Target, a phage tail fiber protein from Nocardiaceae, possibly one domain of it: MAIATTGLKNTMCDAYKGAGTWLSLHTSSPGSTGANEATGGSPAYARKQTTWGTSSGGAVTGTSVTFDVAAGTYTHWGLWTASSGGTYLDGGALSASQSPGAQSQIVAPITYTQT
Binder, the starting nanobody (VHH): QVQLQESGGGLVQPGGSLRLSCAASGRTDNIIFMSWFRQAPGKEREFVAVAVWPTGKPFYADSVQGRFTVSRDDAKNTVYLQMNSLKPEDTAVYYCAILKSLGDGSYEYYWGQGTQVTVSA

Predicted complex (target, then binder):
């Protein structure tokens, strides 16, 4: 059964944004469990909470979040139900790997598109 | 890859209750959530409720908030929709749907065949 209308696509985006709001960074693929989450740093790495915008055109975008990270390579993002622990919901590659040589900040927007 | 089996629909009088079930089988890895949608004749399919798999807070459409409750049995990969205080406007085919992440930023929805709920005096 195909999703044929923008209205239904937007409704499904609304369901997605109800699932979780906590974003994470990962040093390699999170797999199916949320593996390889970033750690360390001063200030310490922590998940950051996005605020989802309005679903429109079959997509929804969360507000950009800013992560504090130690030196390292960060390649993926994750989505979770909680600021710590919780359930790993989704993830994907960043648009480009980020490889700061020292403690830094990484800004990450997130968009869900219903196809 | 994922098969969804809905059950529990039927005819009920206004003010009555029904409990729908949706059992998932097959490739159930990477499920983001399982949700309920409904479609009345001549209308677009609309969101009803979502259960985040396997944990998380449920979310409901405004039109059913306070009357419908979603729950799950993780051992059976089954989600339930308890529908109380039913109204004629709840008459629809109710569909279970699963959202799976494909791991590359893309997603697939899997849909059940639907179960009819009719609320009529």

Residue numbers simply count along each chain as shown, not by an antibody numbering scheme. Tail fibers generally help a phage recognize its host. The nanobody sits over a target surface built from a helical stretch (Leu8 to Ala19), a strand around Leu89 and Asp90, and the tail end near Tyr112 to Thr115. At the start, the binder's Ile32 and Phe33 in CDR1 lie against Leu89, Asp90, Ala15 and Tyr16. Val52, Pro54 and Thr55 in CDR2 reach Ala19 and Thr87. In CDR3, Ser101 and Tyr107 hydrogen-bond to Asp90, while Leu99 and Tyr109 lean on the tail end. Framework residues Phe37, Arg45, Phe47 and Trp111 cover Met1, Leu8, Thr11, Met12 and Ala15. The structures and the effects on binding alike are a prediction model's reasonable guesses, not laboratory measurements.

Q: Binder residue Val52, in CDR2, rests against the target's Ala19. Would one anticipate the Val52→Gln variant to bind the target less well than the starting design?
A: Yes, the predicted binding is weaker, so Val52 stays. Gln52 has no reliably placed contact in the model. A likely reason is that a longer, polar side chain suits the small, greasy Ala19 less well than valine does.

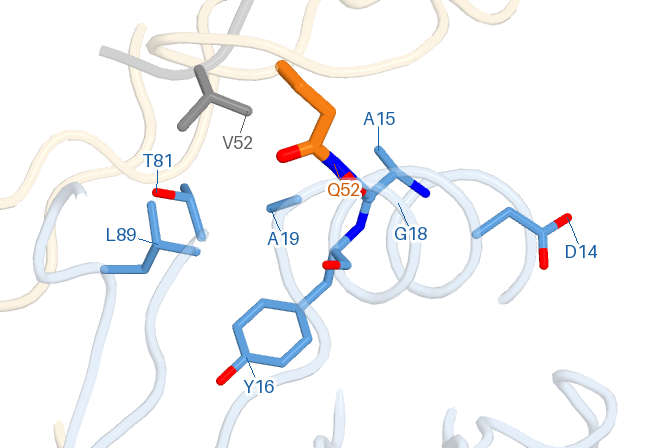
Close-up of Val52→Gln, old side chain gray, new one orange and target residues blue, including Ala15, Gly18 and Ala19. In every panel, a dashed line is a polar contact in that particular model; the text goes by what most predictions agree on, which may be fewer bonds.

Q: Thr55, also in CDR2, hydrogen-bonds to the target's Thr87. I hope you don't mind my asking, but does Thr55→Ser reduce how well the binder holds onto the target?
A: No, the predicted hold is about the same, and the starting design carries on unchanged. Ser55 keeps the hydrogen bond to Thr87. Serine has the same hydroxyl group as threonine, which probably explains why losing a methyl group matters little.

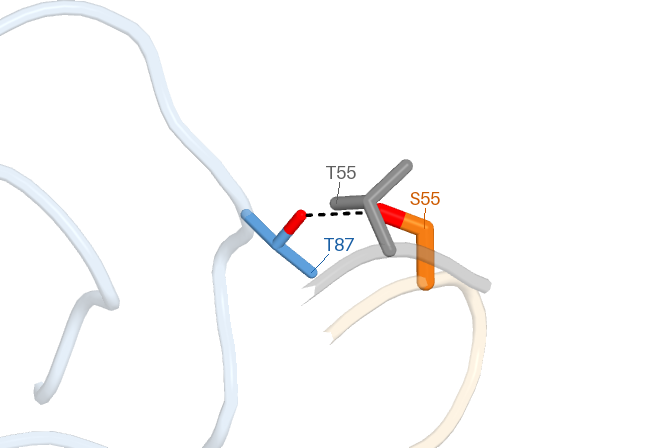
Close-up of Thr55→Ser beside the target's Thr87.

Q: Phe33, in CDR1, packs against Ala15 and Tyr16 on the target's helical stretch. Is the Phe33→Arg variant an improvement over the best design so far for binding the target?
A: No, it's a large step backward by prediction, and Phe33 is retained. Arg33 finds no dependable position against the target. The swap trades a flat aromatic ring for a charged, flexible chain, which probably gives up the greasy packing on Ala15 and Tyr16.

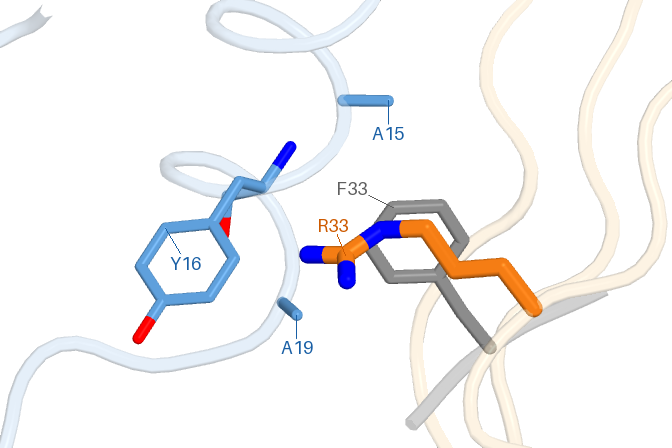
Close-up of Phe33→Arg with the target's Ala15, Tyr16 and Ala19.

Q: Tyr109, in CDR3, packs on the target's Ile3, Met12 and Gln114. Predict the direction in which Tyr109→Thr shifts affinity for the target.
A: Neither direction; predicted affinity is about unchanged, and the swap isn't adopted. That is surprising, because Thr109 only grazes Gln114 and the other contacts are gone. The contacts alone don't explain why so little is lost.

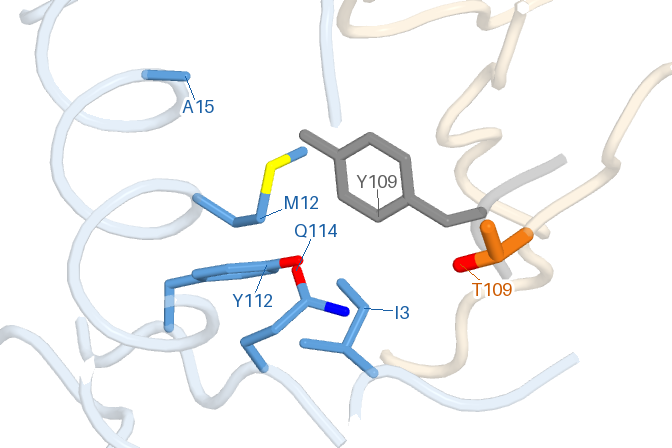
Close-up of Tyr109→Thr with target residues including Ile3, Met12 and Gln114.

Q: Ile32, in CDR1, lies against the target's Leu89 and Asp90. Would one anticipate the Ile32→Glu variant to bind the target less well than the best design so far?
A: Yes, the predicted binding is much weaker, and Ile32 remains. Glu32 settles into no clear contact. It replaces a greasy side chain with a negative one close to Asp90, itself negative, so lost packing and repulsion may both contribute.

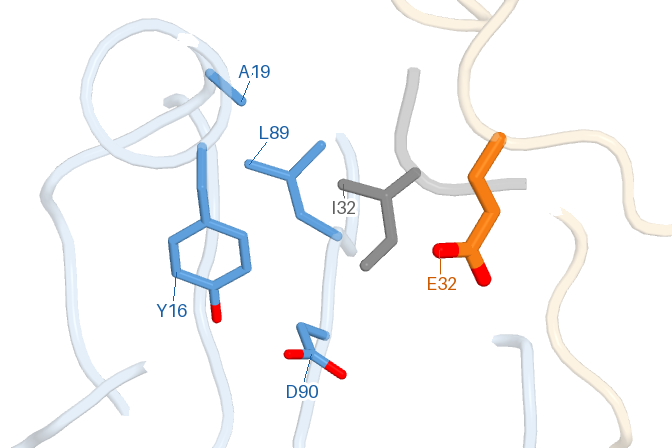
Close-up of Ile32→Glu with the target's Tyr16, Ala19, Leu89 and Asp90.

Q: The same Ile32, still against Leu89 and Asp90, can be given the opposite charge. I hope you don't mind my asking, but does Ile32→Lys reduce how well the binder holds onto the target?
A: Yes, the hold is expected to be reduced, so Ile32 stays again. Although lysine's positive charge could in principle attract Asp90, the model shows no settled contact for Lys32. Together with the glutamate result, this suggests that the spot rewards a greasy side chain more than a charge of either sign.

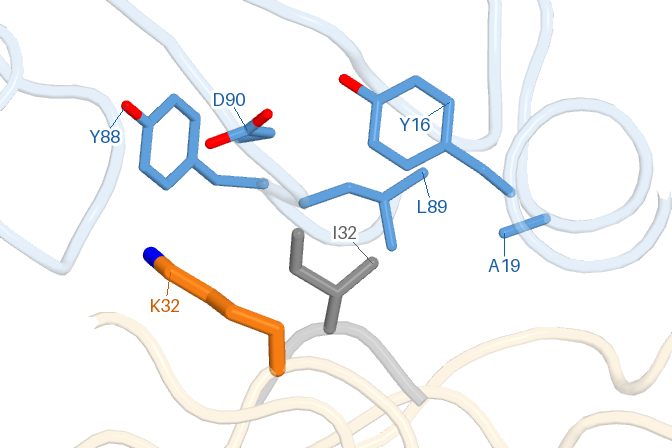
Close-up of Ile32→Lys with target residues including Tyr16, Leu89 and Asp90.

Q: Ser101, in CDR3, makes a hydrogen bond to the target's Asp90. Is the Ser101→Arg variant an improvement over the best design so far for binding the target?
A: Yes, a predicted improvement, and Arg101 is carried forward. Its side chain forms a salt bridge with Asp90, hydrogen-bonds to the backbone of Gly91 and packs on Gly91. A long, positive side chain facing a negative residue is the likely reason for the gain.

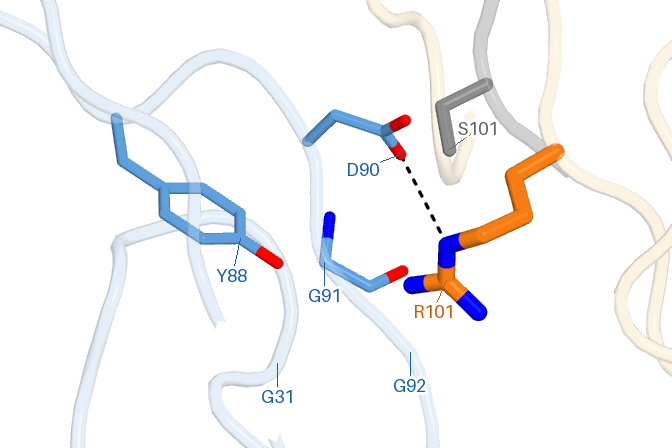
Close-up of Ser101→Arg with target residues including Asp90, Gly91 and Gly92.

Q: Leu99, in CDR3, packs on the target's Tyr112. Predict the direction in which Leu99→Gly shifts affinity for the target.
A: Sharply downward; predicted affinity drops a long way, and Leu99 is kept. Gly99 makes no dependable contact. Glycine has no side chain to lay against Tyr112, which probably accounts for much of the loss.

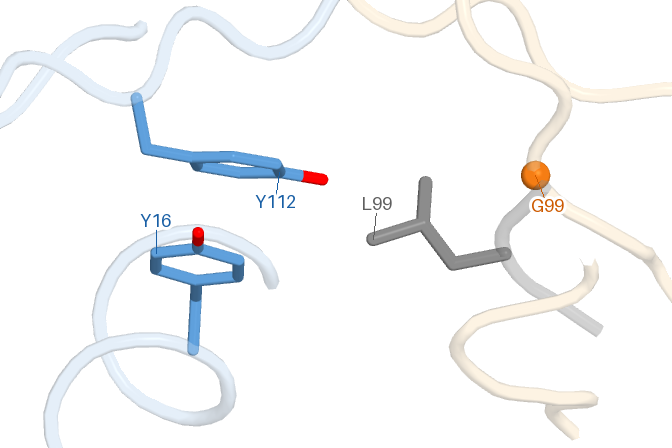
Close-up of Leu99→Gly with the target's Tyr16 and Tyr112.

Q: Arg101, now part of the best design so far, holds Asp90 through a salt bridge and also hydrogen-bonds to the backbone of Gly91 and packs on that residue. Would one anticipate the Arg101→Gln variant to bind the target less well?
A: Yes, the predicted binding is far weaker, and Arg101 stays. Gln101 has no confidently placed contact. Glutamine is polar but uncharged, so it can't form a salt bridge with Asp90, which fits the idea that arginine's charge matters here.

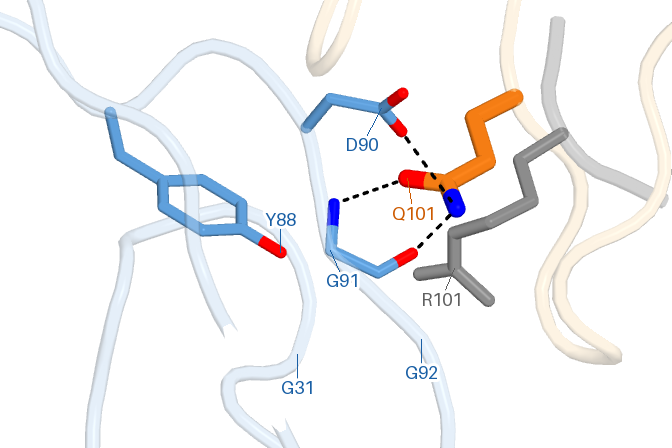
Close-up of Arg101→Gln with target residues including Asp90, Gly91 and Gly92.

Q: Pro54, in CDR2, packs on the target's Thr87. I hope you don't mind my asking, but does Pro54→Val reduce how well the binder holds onto the target?
A: No, the hold is predicted to become firmer, and Val54 joins the best design so far. Val54 packs on Leu89 as well as Thr87. Elsewhere, Thr55 now packs on Thr87, the Lys57 side chain hydrogen-bonds to the backbone of Gly18, and Tyr107's backbone hydrogen-bonds to Thr115. The added greasy contact with Leu89 probably helps, though its share can't be separated from the other gains.

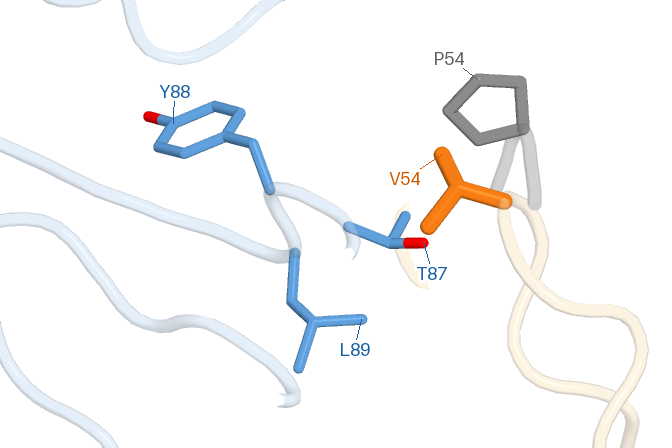
Close-up of Pro54→Val with the target's Thr87, Tyr88 and Leu89.

Q: Ser35, in CDR1, only brushes the target's Met12. Is the Ser35→Gly variant an improvement over the best design so far for binding the target?
A: Yes, an improvement is predicted, and Gly35 is carried forward. Yet Gly35 itself has no steady contact with the target, and no new contact appears elsewhere. The contacts leave this gain unexplained.

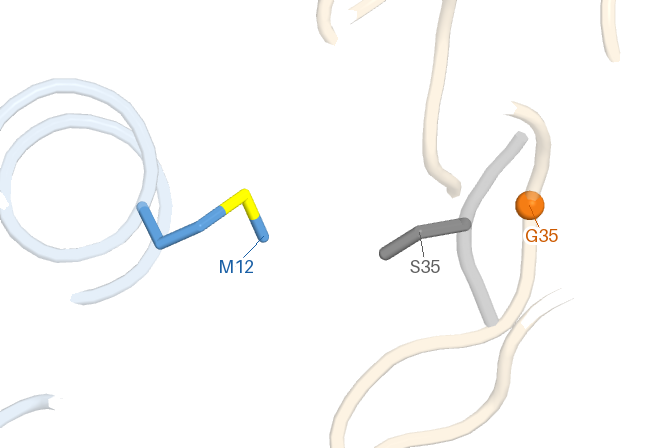
Close-up of Ser35→Gly beside the target's Met12.

Q: Val52, against the target's Ala19, is now swapped for a rigid residue. Predict the direction in which Val52→Pro shifts affinity for the target.
A: Steeply downward; predicted affinity drops far, and Val52 holds its place. Pro52 merely grazes Ala15. Other contacts vanish too: Phe47 comes off Met12, and Val54 comes off Thr87 and Leu89. Proline is greasy but restricts the backbone, so a disturbed CDR2 loop is a plausible cause.

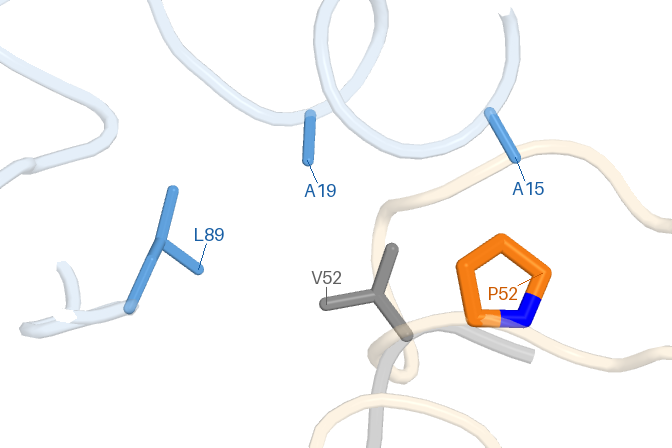
Close-up of Val52→Pro with the target's Ala15, Ala19 and Leu89.

Q: Phe59, at the far end of CDR2, packs on the target's Ala15 and Gly18. Would one anticipate the Phe59→Ile variant to bind the target less well than the best design so far?
A: Yes, the predicted binding is weaker, so Phe59 remains. Ile59 still packs on Ala15 but no longer on Gly18. Isoleucine is greasy but smaller than phenylalanine and not flat, and probably covers less of the helical surface.

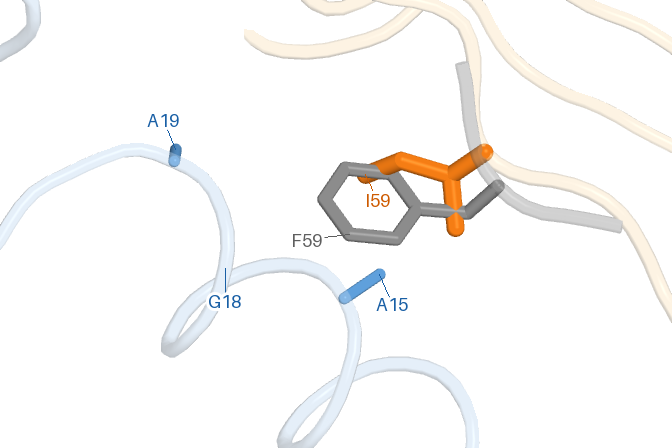
Close-up of Phe59→Ile with the target's Ala15, Gly18 and Ala19.

Q: Leu99, in CDR3, by now only lightly touches the target's Tyr112 and Gln114. I hope you don't mind my asking, but does Leu99→Ile reduce how well the binder holds onto the target?
A: No, the hold is expected to become firmer, and Ile99 is adopted. Ile99 packs on Met12. Tyr107's backbone gains hydrogen bonds to the backbones of Thr113 and Thr115, and another to Gln114. In exchange, Phe47 loses Met12, Arg101 loses its packing on Gly91, and Tyr109 loses Ile3. The new backbone bonds may outweigh those losses.

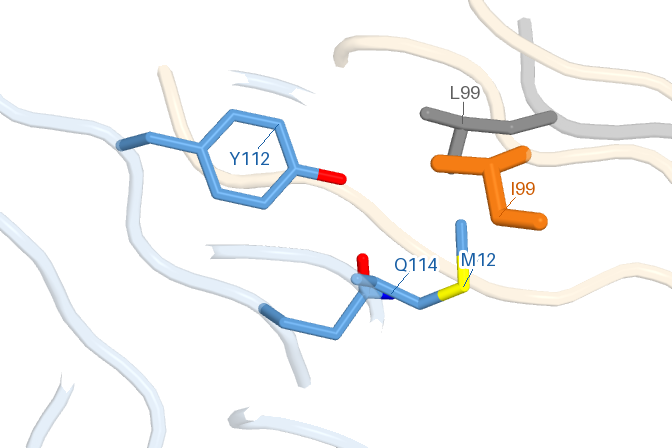
Close-up of Leu99→Ile with the target's Met12, Tyr112 and Gln114.

Q: Ile32, in CDR1, currently packs on the target's Tyr16 and Asp90. Is the Ile32→Leu variant an improvement over the best design so far for binding the target?
A: No, it's predicted to be about on par, and Ile32 is left in place. Leu32 keeps Tyr16 but trades Asp90 for Tyr112, while Phe47 regains Met12 and Ile99 adds Gln114. Leucine is as greasy as isoleucine and similar in size, which likely explains the small effect.

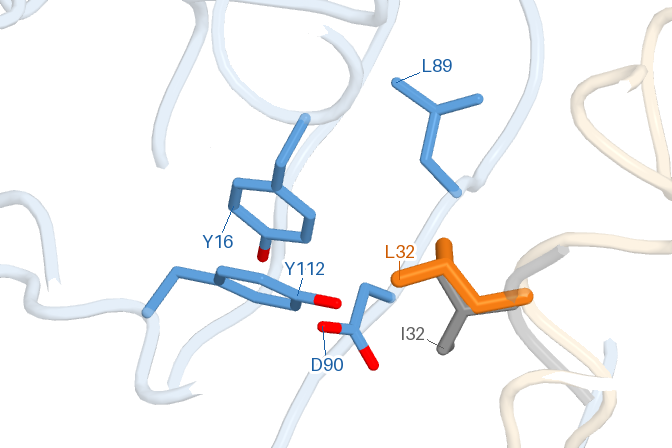
Close-up of Ile32→Leu with the target's Tyr16, Leu89, Asp90 and Tyr112.

Q: Ser106, in CDR3, just skims the target's Thr113 and Thr115. Predict the direction in which Ser106→Asn shifts affinity for the target.
A: Neither direction; predicted affinity is about unchanged, and Ser106 stays. Asn106 packs on Thr115, and Ile99 picks up Gln114. These extra touches don't translate into a predicted gain, perhaps because they are minor.

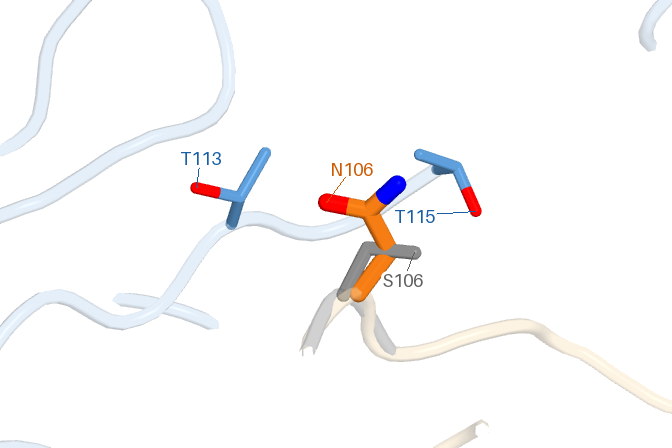
Close-up of Ser106→Asn with the target's Thr113 and Thr115.

Q: Glu108, in CDR3, has only slight contact with the target's Gln114 and Thr115. Would one anticipate the Glu108→Asn variant to bind the target less well than the best design so far?
A: No, the predicted binding is comparable, and Glu108 is kept. Asn108 hydrogen-bonds to Thr115, yet the prediction hardly moves. One more polar contact at this edge of the interface seems to add little.

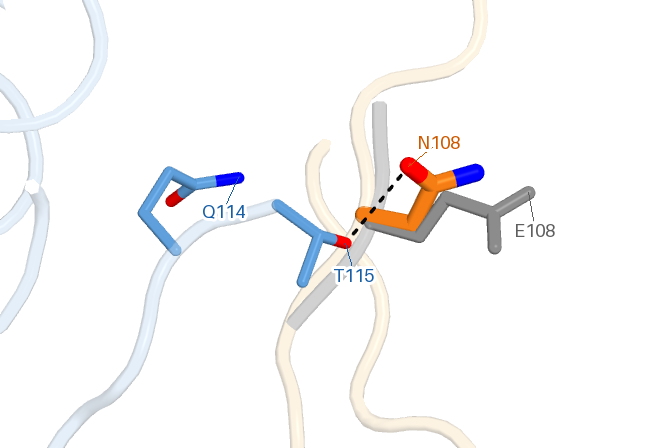
Close-up of Glu108→Asn with the target's Gln114 and Thr115.

Q: Which design ends up as the overall best?
A: The one carrying Ser101→Arg, Pro54→Val, Ser35→Gly and Leu99→Ile, predicted to bind far better than the starting nanobody.
Overall best design: QVQLQESGGGLVQPGGSLRLSCAASGRTDNIIFMGWFRQAPGKEREFVAVAVWVTGKPFYADSVQGRFTVSRDDAKNTVYLQMNSLKPEDTAVYYCAIIKRLGDGSYEYYWGQGTQVTVSA

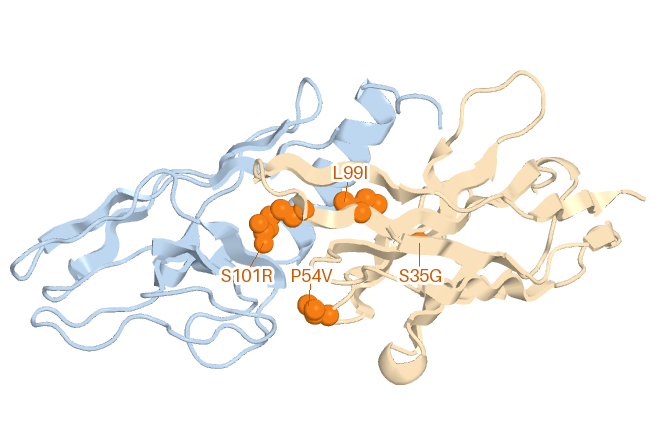
The whole final complex, target pale blue and binder pale orange, with the side chains that differ from the start as orange spheres.

Q: What does this target want from a binder?
A: The predictions favor greasy side chains over the helical stretch and its neighbors. Position 32 suits isoleucine or leucine, and charge of either sign is best avoided. Position 33 favors phenylalanine over arginine, and position 59 favors phenylalanine over the smaller isoleucine. Position 52 favors valine, with both polar glutamine and rigid proline disfavored. At position 54, valine looks better than proline, probably through Leu89.

Facing Asp90, position 101 favors arginine; serine is predicted to do less well, and glutamine, tried in arginine's place, far less well. One doubt remains: the final model shows no clear contact for Arg101, so this lesson rests on the earlier swaps. Position 99 needs a greasy side chain, with isoleucine ahead of leucine and glycine strongly disfavored. Nearby, Tyr107 ties the binder to Asp90 and the tail end, though no swap tests it.

Positions 55, 106, 108 and 109 tolerate the single swaps tried, so contacts there are weak guides to predicted affinity. Glycine at position 35 is favored for reasons the contacts don't reveal.